Shaping a minibinder against a nematode BTB domain

A phenylalanine at the very tip of the target chain was the most distinctive residue of this site, an aromatic ring ending a long and partly acidic tail. The target was a potassium channel tetramerisation-type BTB domain-containing protein from Rhabditida, possibly just one domain of it, and the binder was a 77-residue helical miniprotein. Every structure and every effect on binding described here came from computation, with nothing measured experimentally.

Target sequence: MSDSLIIRFNVGGTPMATLKTTFPVDSIFHKWFVSKTKASPFTSDKDGAYFVDRDPFSFGVVLNYFRLRKAGQLWEACLPKDPDRLAMLTQEADFFLLPQLRDQAICMLQLCSNKNDSNYINEMLSKSTSCPQGFEQKEDEEDF

Starting binder: NVPADFTPEDRRIDRRIRRYARYLIRNYIRDPEDKRILKADFKAAMNDLSLSIEERTEILVQFRRRVYRVAFEELRQ

Co-folded model of the target and the binder:
């Protein structure tokens, strides 16, 4: 096994890895992490993994976007269908300078029907647990 | 405030509606003025005591669409 063929990331504490060949030569990711012809905004840790202080789910979608593009496959299929995840992906793809991925996520959000949105919201609202997704505004009741 | 005849379950759902609206603004809106306007508009929409819990849920559905639209406009600038 050769570590020179693999790029490792630490995404908010979640380890991820991919092949150097995942990124097209003309992509910003190749320029940041493979050829290093452009300075990246990310630092390497002592183990050689790039620390990426971002959402690991969205970063996983970014890696799959590149993997499917490399394979000549329909990369749009790897996007999440959940509207909250699509909305986060829009912001993350913009941060990573990936306008095709960002615009696809926007397009998918705009195609959601009112009924599908209502069904999603009703299911989310019906959960009875303390909701670990961190709706932690216990002192903000004065806003609404 | 909510109608006095809301059941305990209706009150629980209403609290979750408001919490989710705050979550949306906090996580997707960058401009403080956009946050202020969205908060004020959502509060005003929810203050109609004639609204059923189903109508309040629909307000949240439309509010989420609006938050995403504002967020996308912010990204284009």
């Amino acid at each position: 096994m050769s570590d020179s063929l693999i790029i490792r990331f630490n995404v908010g504490g979640t380890p991820m890895a991919t092949l150097k060949t995942t990124f097209p030569v003309d992509s910003i990711f190749h320029k940041w992490f493979v050829s290093k012809t452009k300075a990246s905004p990310f630092t390497s840790d002592k183990d050689g993994a790039y620390f990426v202080d971002r959402d690991p789910f969205s970063f996983g979608v970014v890696l799959n976007y590149f993997r499917l593009r490399k394979a000549g496959q329909l990369w749009e299929a790897c996007l999440p269908k959940d509207p909250d995840r699509l909305a986060m992906l829009t912001q993350e793809a913009d941060f990573f300078l990936l306008p095709q991925l960002r615009d696809q996520a926007i397009c998918m959000l705009q195609l959601c029907s009112n009924k599908n949105d209502s069904n999603y919201i009703n299911e989310m609202l019906s959960k009875s647990t303390s909701c670990p997704q961190g709706f932690e505004q216990k002192e903000d009741e004065e806003d609404f | 405030n909510v109608p006095a005849d809301f059941t305990p379950e209706d009150r629980r759902i209403d609290r979750r509606i408001r919490r989710y609206a705050r979550y949306l603004i906090r996580n997707y809106i960058r401009d403080p003025e956009d946050k202020r306007i969205l908060k004020a508009d959502f509060k005003a929409a929810m203050n109609d005591l004639s609204l059923s819990i189903e109508e309040r849920t629909e307000i949240l559905v439309q509010f989420r669409r609006r938050v995403y639209r504002v967020a996308f406009e912010e990204l284009r600038q």

At the start, binder helices 1 and 2 flanked that terminal residue, target Phe144. Helix 3 lay along the target's helices, and helices 1 and 3 both reached target Leu125. Each round edited the parent sequence, meaning the best binder up to that point, and was compared with it.

Round 1. With tyrosine in place of Arg30, arginine in place of Leu60 and glutamine in place of Arg64, predicted binding was much weaker. No reliable pose emerged. Loop residue Arg30 had only grazed the target, but on helix 3, Leu60 had packed against target Ile121 and Leu125, and Arg64 had formed salt bridges with target Asp84 and Asp117. Putting charge on a hydrophobic patch and removing it beside acids were both plausible costs, though they were not tested separately.

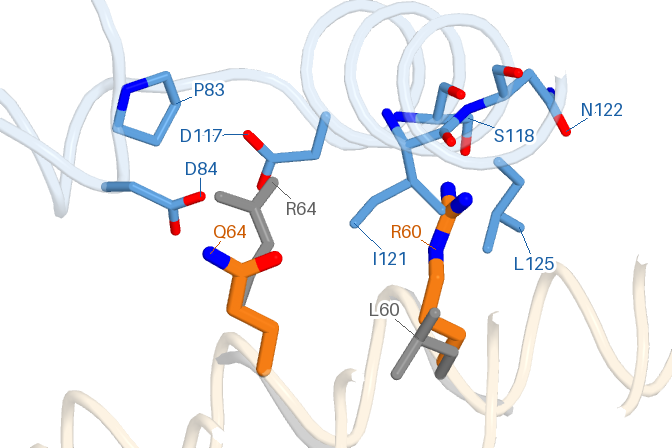
Glutamine in place of Arg64 and arginine in place of Leu60, laid onto the earlier pose near target Asp84, Asp117, Ile121 and Leu125, with old side chains gray, new ones orange and target residues blue. The close-ups each come from a single predicted structure, whose polar contacts are dashed; the discussion ignores those that don't recur across predictions.

Round 2. Tryptophan in place of Phe72 was predicted to be deleterious. The phenylalanine, on helix 3, had rested against target Thr90, Ile106 and Leu109. The variant could not be placed with confidence, so it was only an inference that the larger indole fitted this patch poorly.

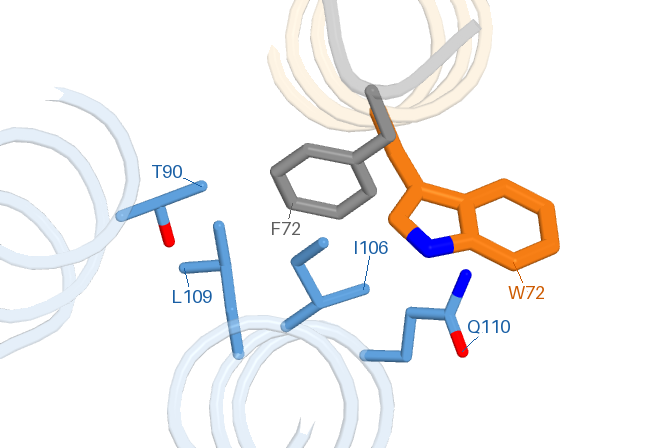
Tryptophan in place of Phe72, with target Thr90, Ile106, Leu109 and Gln110.

Round 3. Histidine in place of Arg16, glutamine in place of Arg19 and leucine in place of Arg22 made predicted binding far weaker. On helix 1, Arg16 had hydrogen bonded to the backbone of target Met124 and Leu125, while Arg19 and Arg22 had lain against target Phe135 and Phe144, respectively. No dependable pose remained. Losing so much positive charge beside the acidic tail may have been responsible.

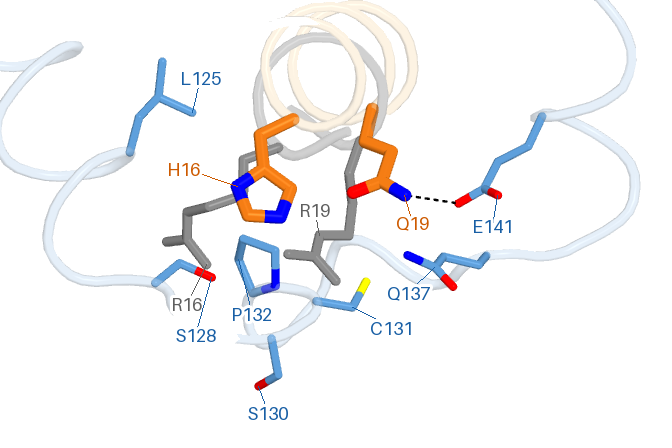
Histidine in place of Arg16 and glutamine in place of Arg19, with target Leu125, Ser128, Cys131 and Gln137.

Round 4. A variant with histidine in place of Arg12, glycine in place of Phe42 and aspartate in place of Phe72 was predicted to bind much more weakly. Its pose was uncertain. Arg12 had been peripheral, whereas Phe42 on helix 2 had packed against target Phe144. Glycine offered no side chain and tends to loosen helices, and aspartate put a charge where target Ile106 and Leu109 had been covered. Either could have contributed.

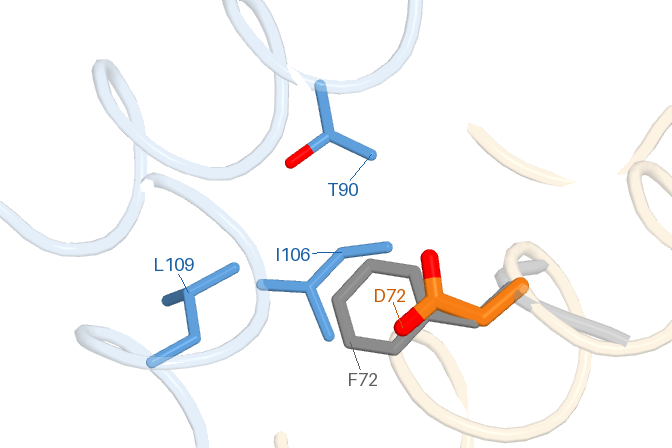
Aspartate in place of Phe72, laid onto the earlier pose beside target Thr90, Ile106 and Leu109.

Round 5. With methionine in place of Ala71, predicted binding was stronger. The alanine on helix 3 had scarcely reached target Gln91, while methionine packed against target Ala87, Thr90 and Gln91. Its long, flexible side chain apparently filled unused space, outweighing the loss of the salt bridge between binder Arg64 and target Asp84 in this model. Met71 joined the parent sequence.

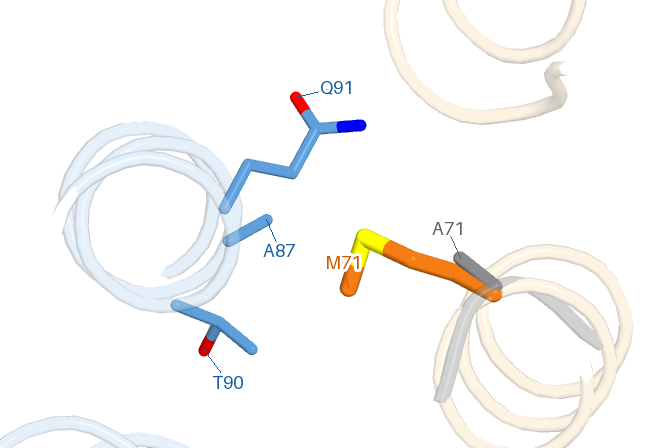
Methionine in place of Ala71, with target Ala87, Thr90 and Gln91.

Round 6. Phenylalanine in place of Leu75 was predicted to be deleterious. Near the end of helix 3, leucine had touched target Asp94, and the ring extended that contact to target Thr90 and Gln91. Salt bridges also appeared elsewhere, so the contacts did not explain the result. The parent sequence kept Leu75.

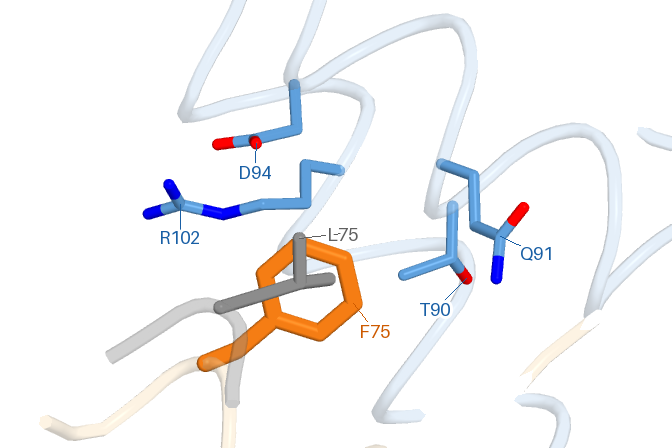
Phenylalanine in place of Leu75, with target Thr90, Gln91, Asp94 and Arg102.

Round 7. Arginine in place of Tyr20, phenylalanine in place of Arg22 and phenylalanine in place of Tyr23 gave far weaker predicted binding. The model found no convincing pose for these helix 1 edits. Tyr20 had hydrogen bonded to target Asp84 while packing on target Met124 and Phe135, a double role that arginine might struggle to fill. Arg22 had bonded to the backbone of target Phe144, which a phenylalanine side chain cannot do, and Tyr23 had lain against target Gly134 and Phe135.

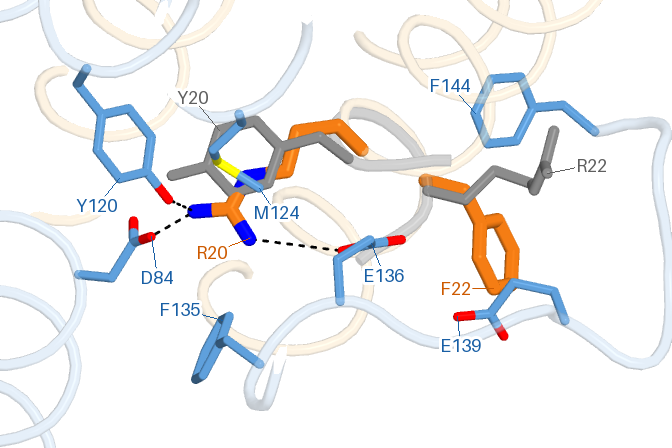
Arginine in place of Tyr20 and phenylalanine in place of Arg22, with target Asp84, Met124, Phe135, Glu139 and Phe144.

Round 8. Isoleucine in place of Phe72 was predicted to be neutral. It retained target Ile106 but gave up target Thr90, Leu109 and Gln110, while binder Leu75 picked up the Thr90 contact. A smaller hydrophobic side chain therefore seemed sufficient here. The parent sequence was unchanged.

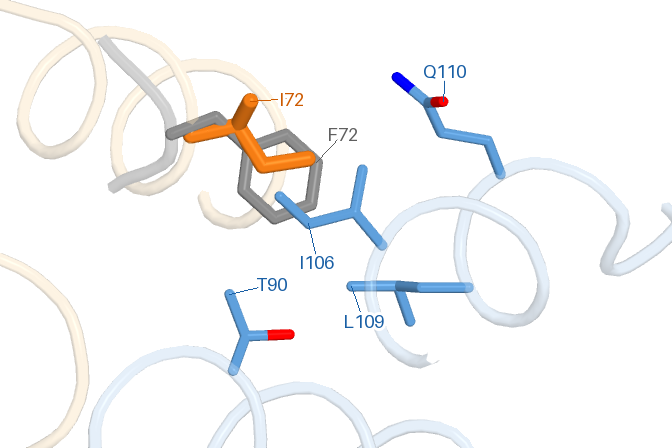
Isoleucine in place of Phe72, with target Thr90, Ile106, Leu109 and Gln110.

Round 9. Phenylalanine in place of Tyr23 left predicted binding about the same. The ring still lay against target Gly134 and Phe135 and also met target Pro132, suggesting that the hydroxyl had contributed little. The edit was not kept, but it shifted suspicion in round 7 toward positions 20 and 22.

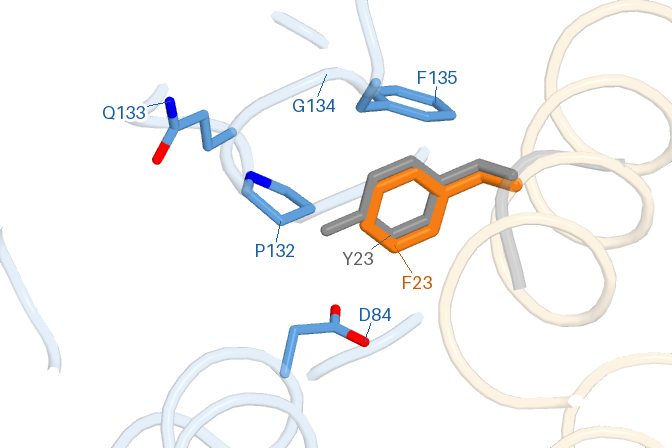
Phenylalanine in place of Tyr23, with target Pro132, Gly134 and Phe135.

Round 10. With tryptophan in place of Tyr23, phenylalanine in place of Tyr28 and isoleucine in place of Phe72, the design was predicted to bind more tightly. Trp23 spanned target Asp84, Pro132 and Phe135 and hydrogen bonded to the backbone of target Gln133. On helix 1, Phe28 lost the tyrosine's bond to the backbone of target Asp84 but still packed on target Ala87 and Met88. Ile72 again touched only target Ile106. Since that edit had been neutral alone, the gain probably involved the helix 1 pair, though neither was isolated. All three entered the parent sequence.

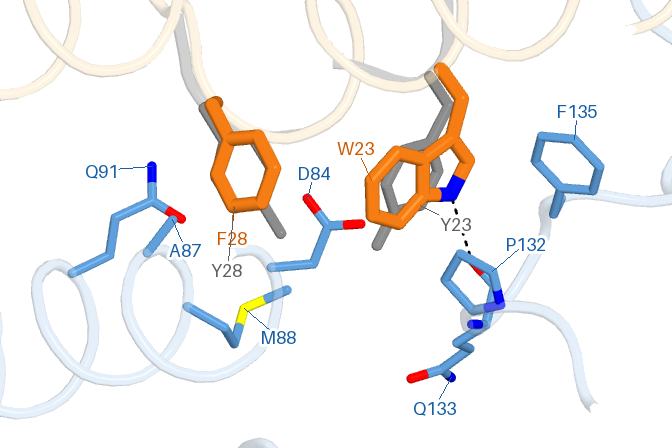
Tryptophan in place of Tyr23 and phenylalanine in place of Tyr28, with target Asp84, Ala87, Met88, Gln133 and Phe135.

Round 11. Threonine in place of Ile13 had little effect on predicted binding. Packing from this helix 1 position onto target Leu125 dwindled to a light touch, and binder Arg16 lost some contacts too. Other binder residues around Leu125 may have covered it well enough. Ile13 stayed.

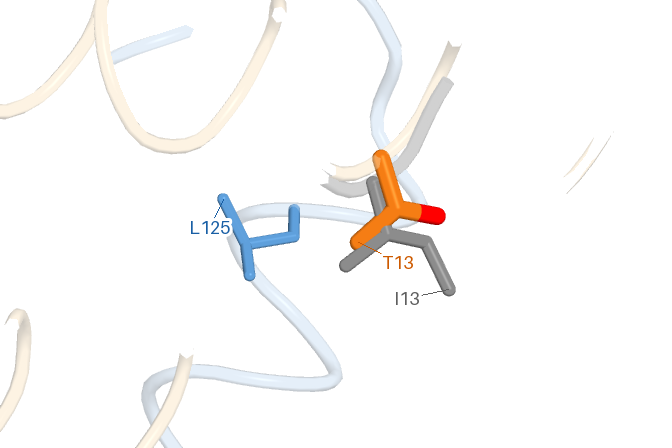
Threonine in place of Ile13, with target Leu125.

Round 12. Valine in place of Arg18 was predicted to be neutral. The arginine on helix 1 had lain against target Phe144, which the short valine hardly reached. That contact seemed dispensable, and the parent sequence stood.

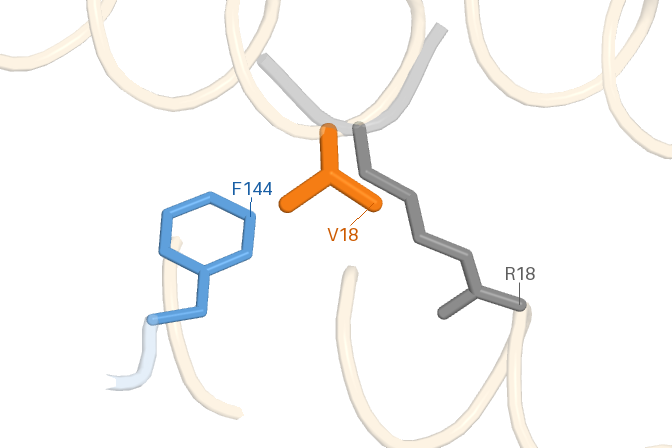
Valine in place of Arg18, with target Phe144.

Round 13. Phenylalanine in place of Arg19, lysine in place of Arg22 and serine in place of Ile72 were together predicted to be strongly deleterious. Phe19 kept the contact with target Phe135 but lost the salt bridge to target Glu136. Lys22 exchanged a salt bridge with target Glu139 for one with Asp143 and no longer bonded to the backbone of target Phe144. Ser72 still touched target Ile106, but with a small polar side chain. Binder Tyr20 and Trp23 also lost hold of target Phe135, so a disturbed tail was one possible cause.

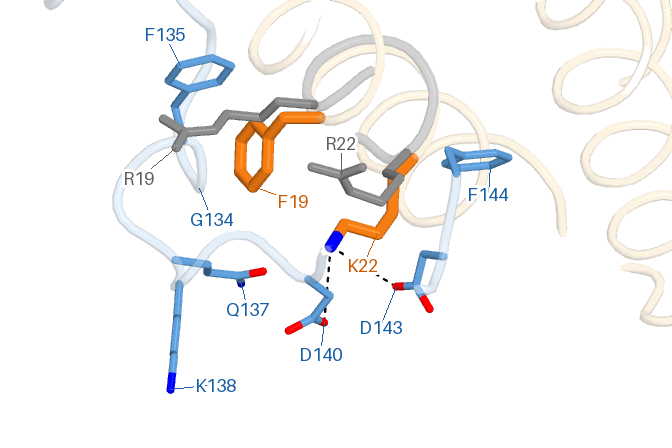
Lysine in place of Arg22 and phenylalanine in place of Arg19, with target Phe135, Asp143 and Phe144.

Round 14. Phenylalanine in place of Tyr68 made predicted binding stronger. The ring on helix 3 kept its packing against target Pro83, Ala87 and Leu109 and lost its hydrogen bonds to target Asp84. Burying a hydroxyl means stripping water from it, and those bonds may not have repaid the cost in such nonpolar surroundings. Phe68 was carried forward.

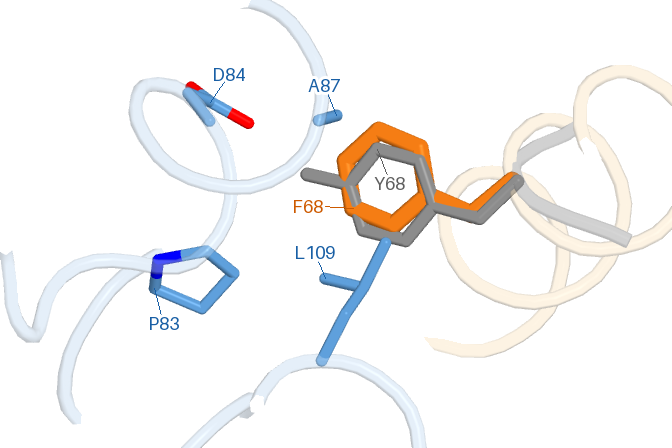
Phenylalanine in place of Tyr68, with target Pro83, Asp84, Ala87 and Leu109.

Round 15. With glutamine in place of Arg22, lysine in place of Arg65 and valine in place of Leu75, predicted binding was weaker. Gln22 still packed on target Phe144 but lost the bond to its backbone and a salt bridge to target Glu141. On helix 3, Lys65 kept a hydrogen bond to target Asn114 but lost those links that arginine had made to target Asp117 and the Cys112 backbone. Val75 added contacts with target Thr90 and Arg102. The missing polar interactions were a likely cause, although the edits could not be separated.

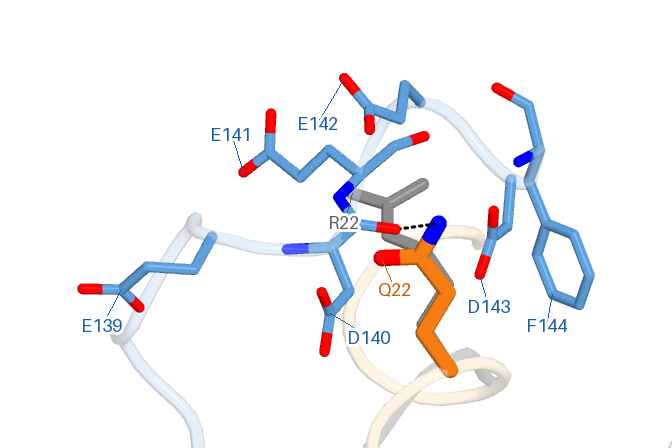
Glutamine in place of Arg22, with target Glu141, Asp143 and Phe144.

Round 16. Tyrosine in place of Trp23, isoleucine in place of Thr57 and proline in place of Ile72 left the design predicted to bind far more weakly. No trustworthy pose was obtained. Trp23 had held the target loop around Phe135, Thr57 on helix 3 had touched target Leu125, and Ile72 had met target Ile106 and Gln110. Tyr23 had been tolerated earlier, so proline, which breaks a helix's backbone hydrogen bonding, was the leading but unproven suspect.

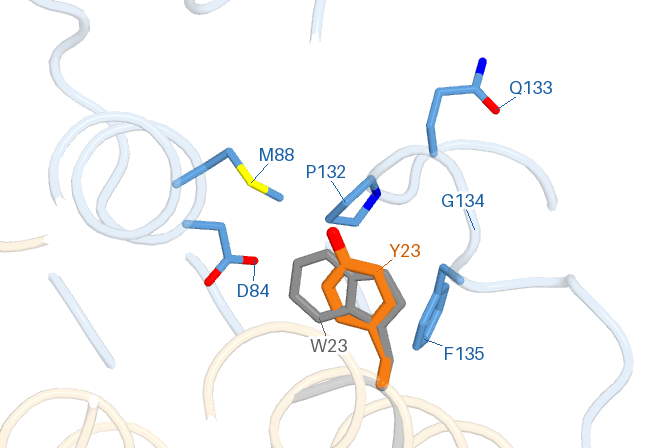
Tyrosine in place of Trp23, laid onto the earlier pose near target Asp84, Pro132, Gln133 and Phe135.

Round 17. Arginine in place of Ala45 was predicted to be neutral. Neither side chain at this helix 2 position made lasting contact with the target, so the added charge apparently had no partner. Ala45 remained.

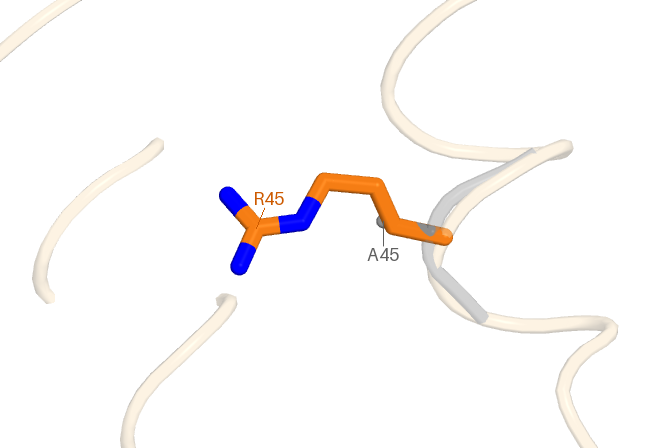
Arginine in place of Ala45, with no target residue near enough to be drawn.

Round 18. Lysine in place of Arg16, leucine in place of Ile25 and isoleucine in place of Phe42 were together predicted to be beneficial. Lys16 kept the hydrogen bonds to the backbone of target Met124 and Lys127 and traded the one to Leu125 for one to Thr129, suggesting that its amine suited this run of carbonyls. Ile42 preserved the packing on target Phe144, while Leu25 on helix 1 gave up a marginal contact with it. No single edit could be credited, and all three were kept.

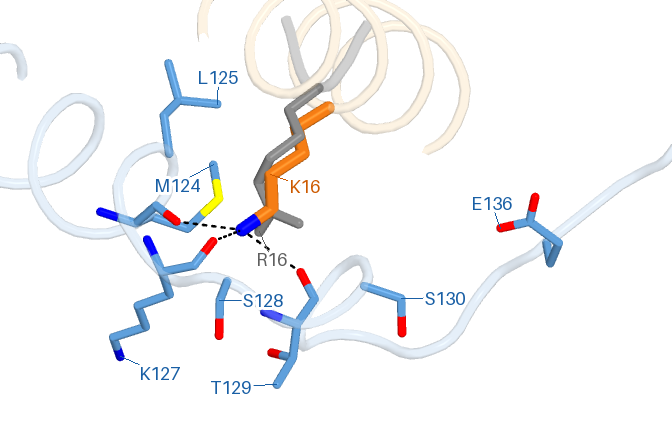
Lysine in place of Arg16, with target Met124, Leu125, Lys127 and Thr129.

That variant was the best overall, with a confidently modelled interface and much stronger predicted binding than the start. It carried Lys16, Trp23, Leu25, Phe28, Ile42, Phe68, Met71 and Ile72.

Final binder: NVPADFTPEDRRIDRKIRRYARWLLRNFIRDPEDKRILKADIKAAMNDLSLSIEERTEILVQFRRRVFRVMIEELRQ

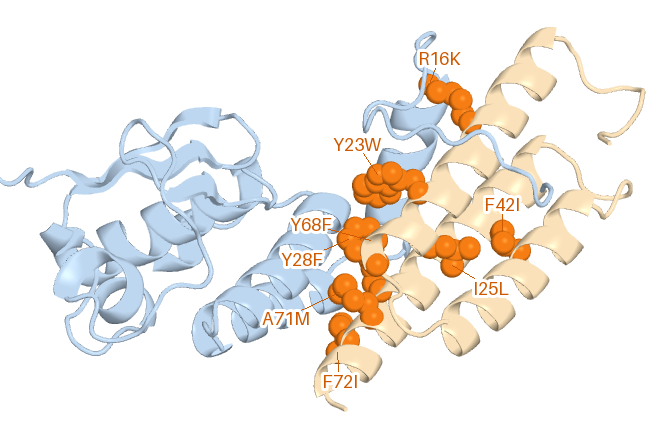
The whole final complex, with the target pale blue, the binder pale orange and side chains that differ from the start as orange spheres.

The predictions favored a well-fitted nonpolar face against the target's helices. The clearest evidence, from single edits, supported methionine at binder position 71 against target Ala87, Thr90 and Gln91, and phenylalanine at 68 against target Pro83, Ala87 and Leu109. Position 72 accepted isoleucine or phenylalanine beside target Ile106. The best design also had aromatic rings at 20, 23 and 28, with Leu60 and Ile42 covering target Leu125 and Phe144.

Around that face, the predictions favored long basic side chains, although this evidence came from combined edits. Binder Arg64 and Arg65 met target Asp84 and Asp117 between them, Arg22 held the end of the tail, and Lys16 bonded to target backbone. Positions 13, 18 and 45 tolerated the edits tried. The predictions argued against extra bulk, namely tryptophan at 72 or phenylalanine at 75. More tentatively, they argued against charged or small polar residues on the hydrophobic patches, glycine or proline within the helices, and stripping positive charge from beside the target's acids.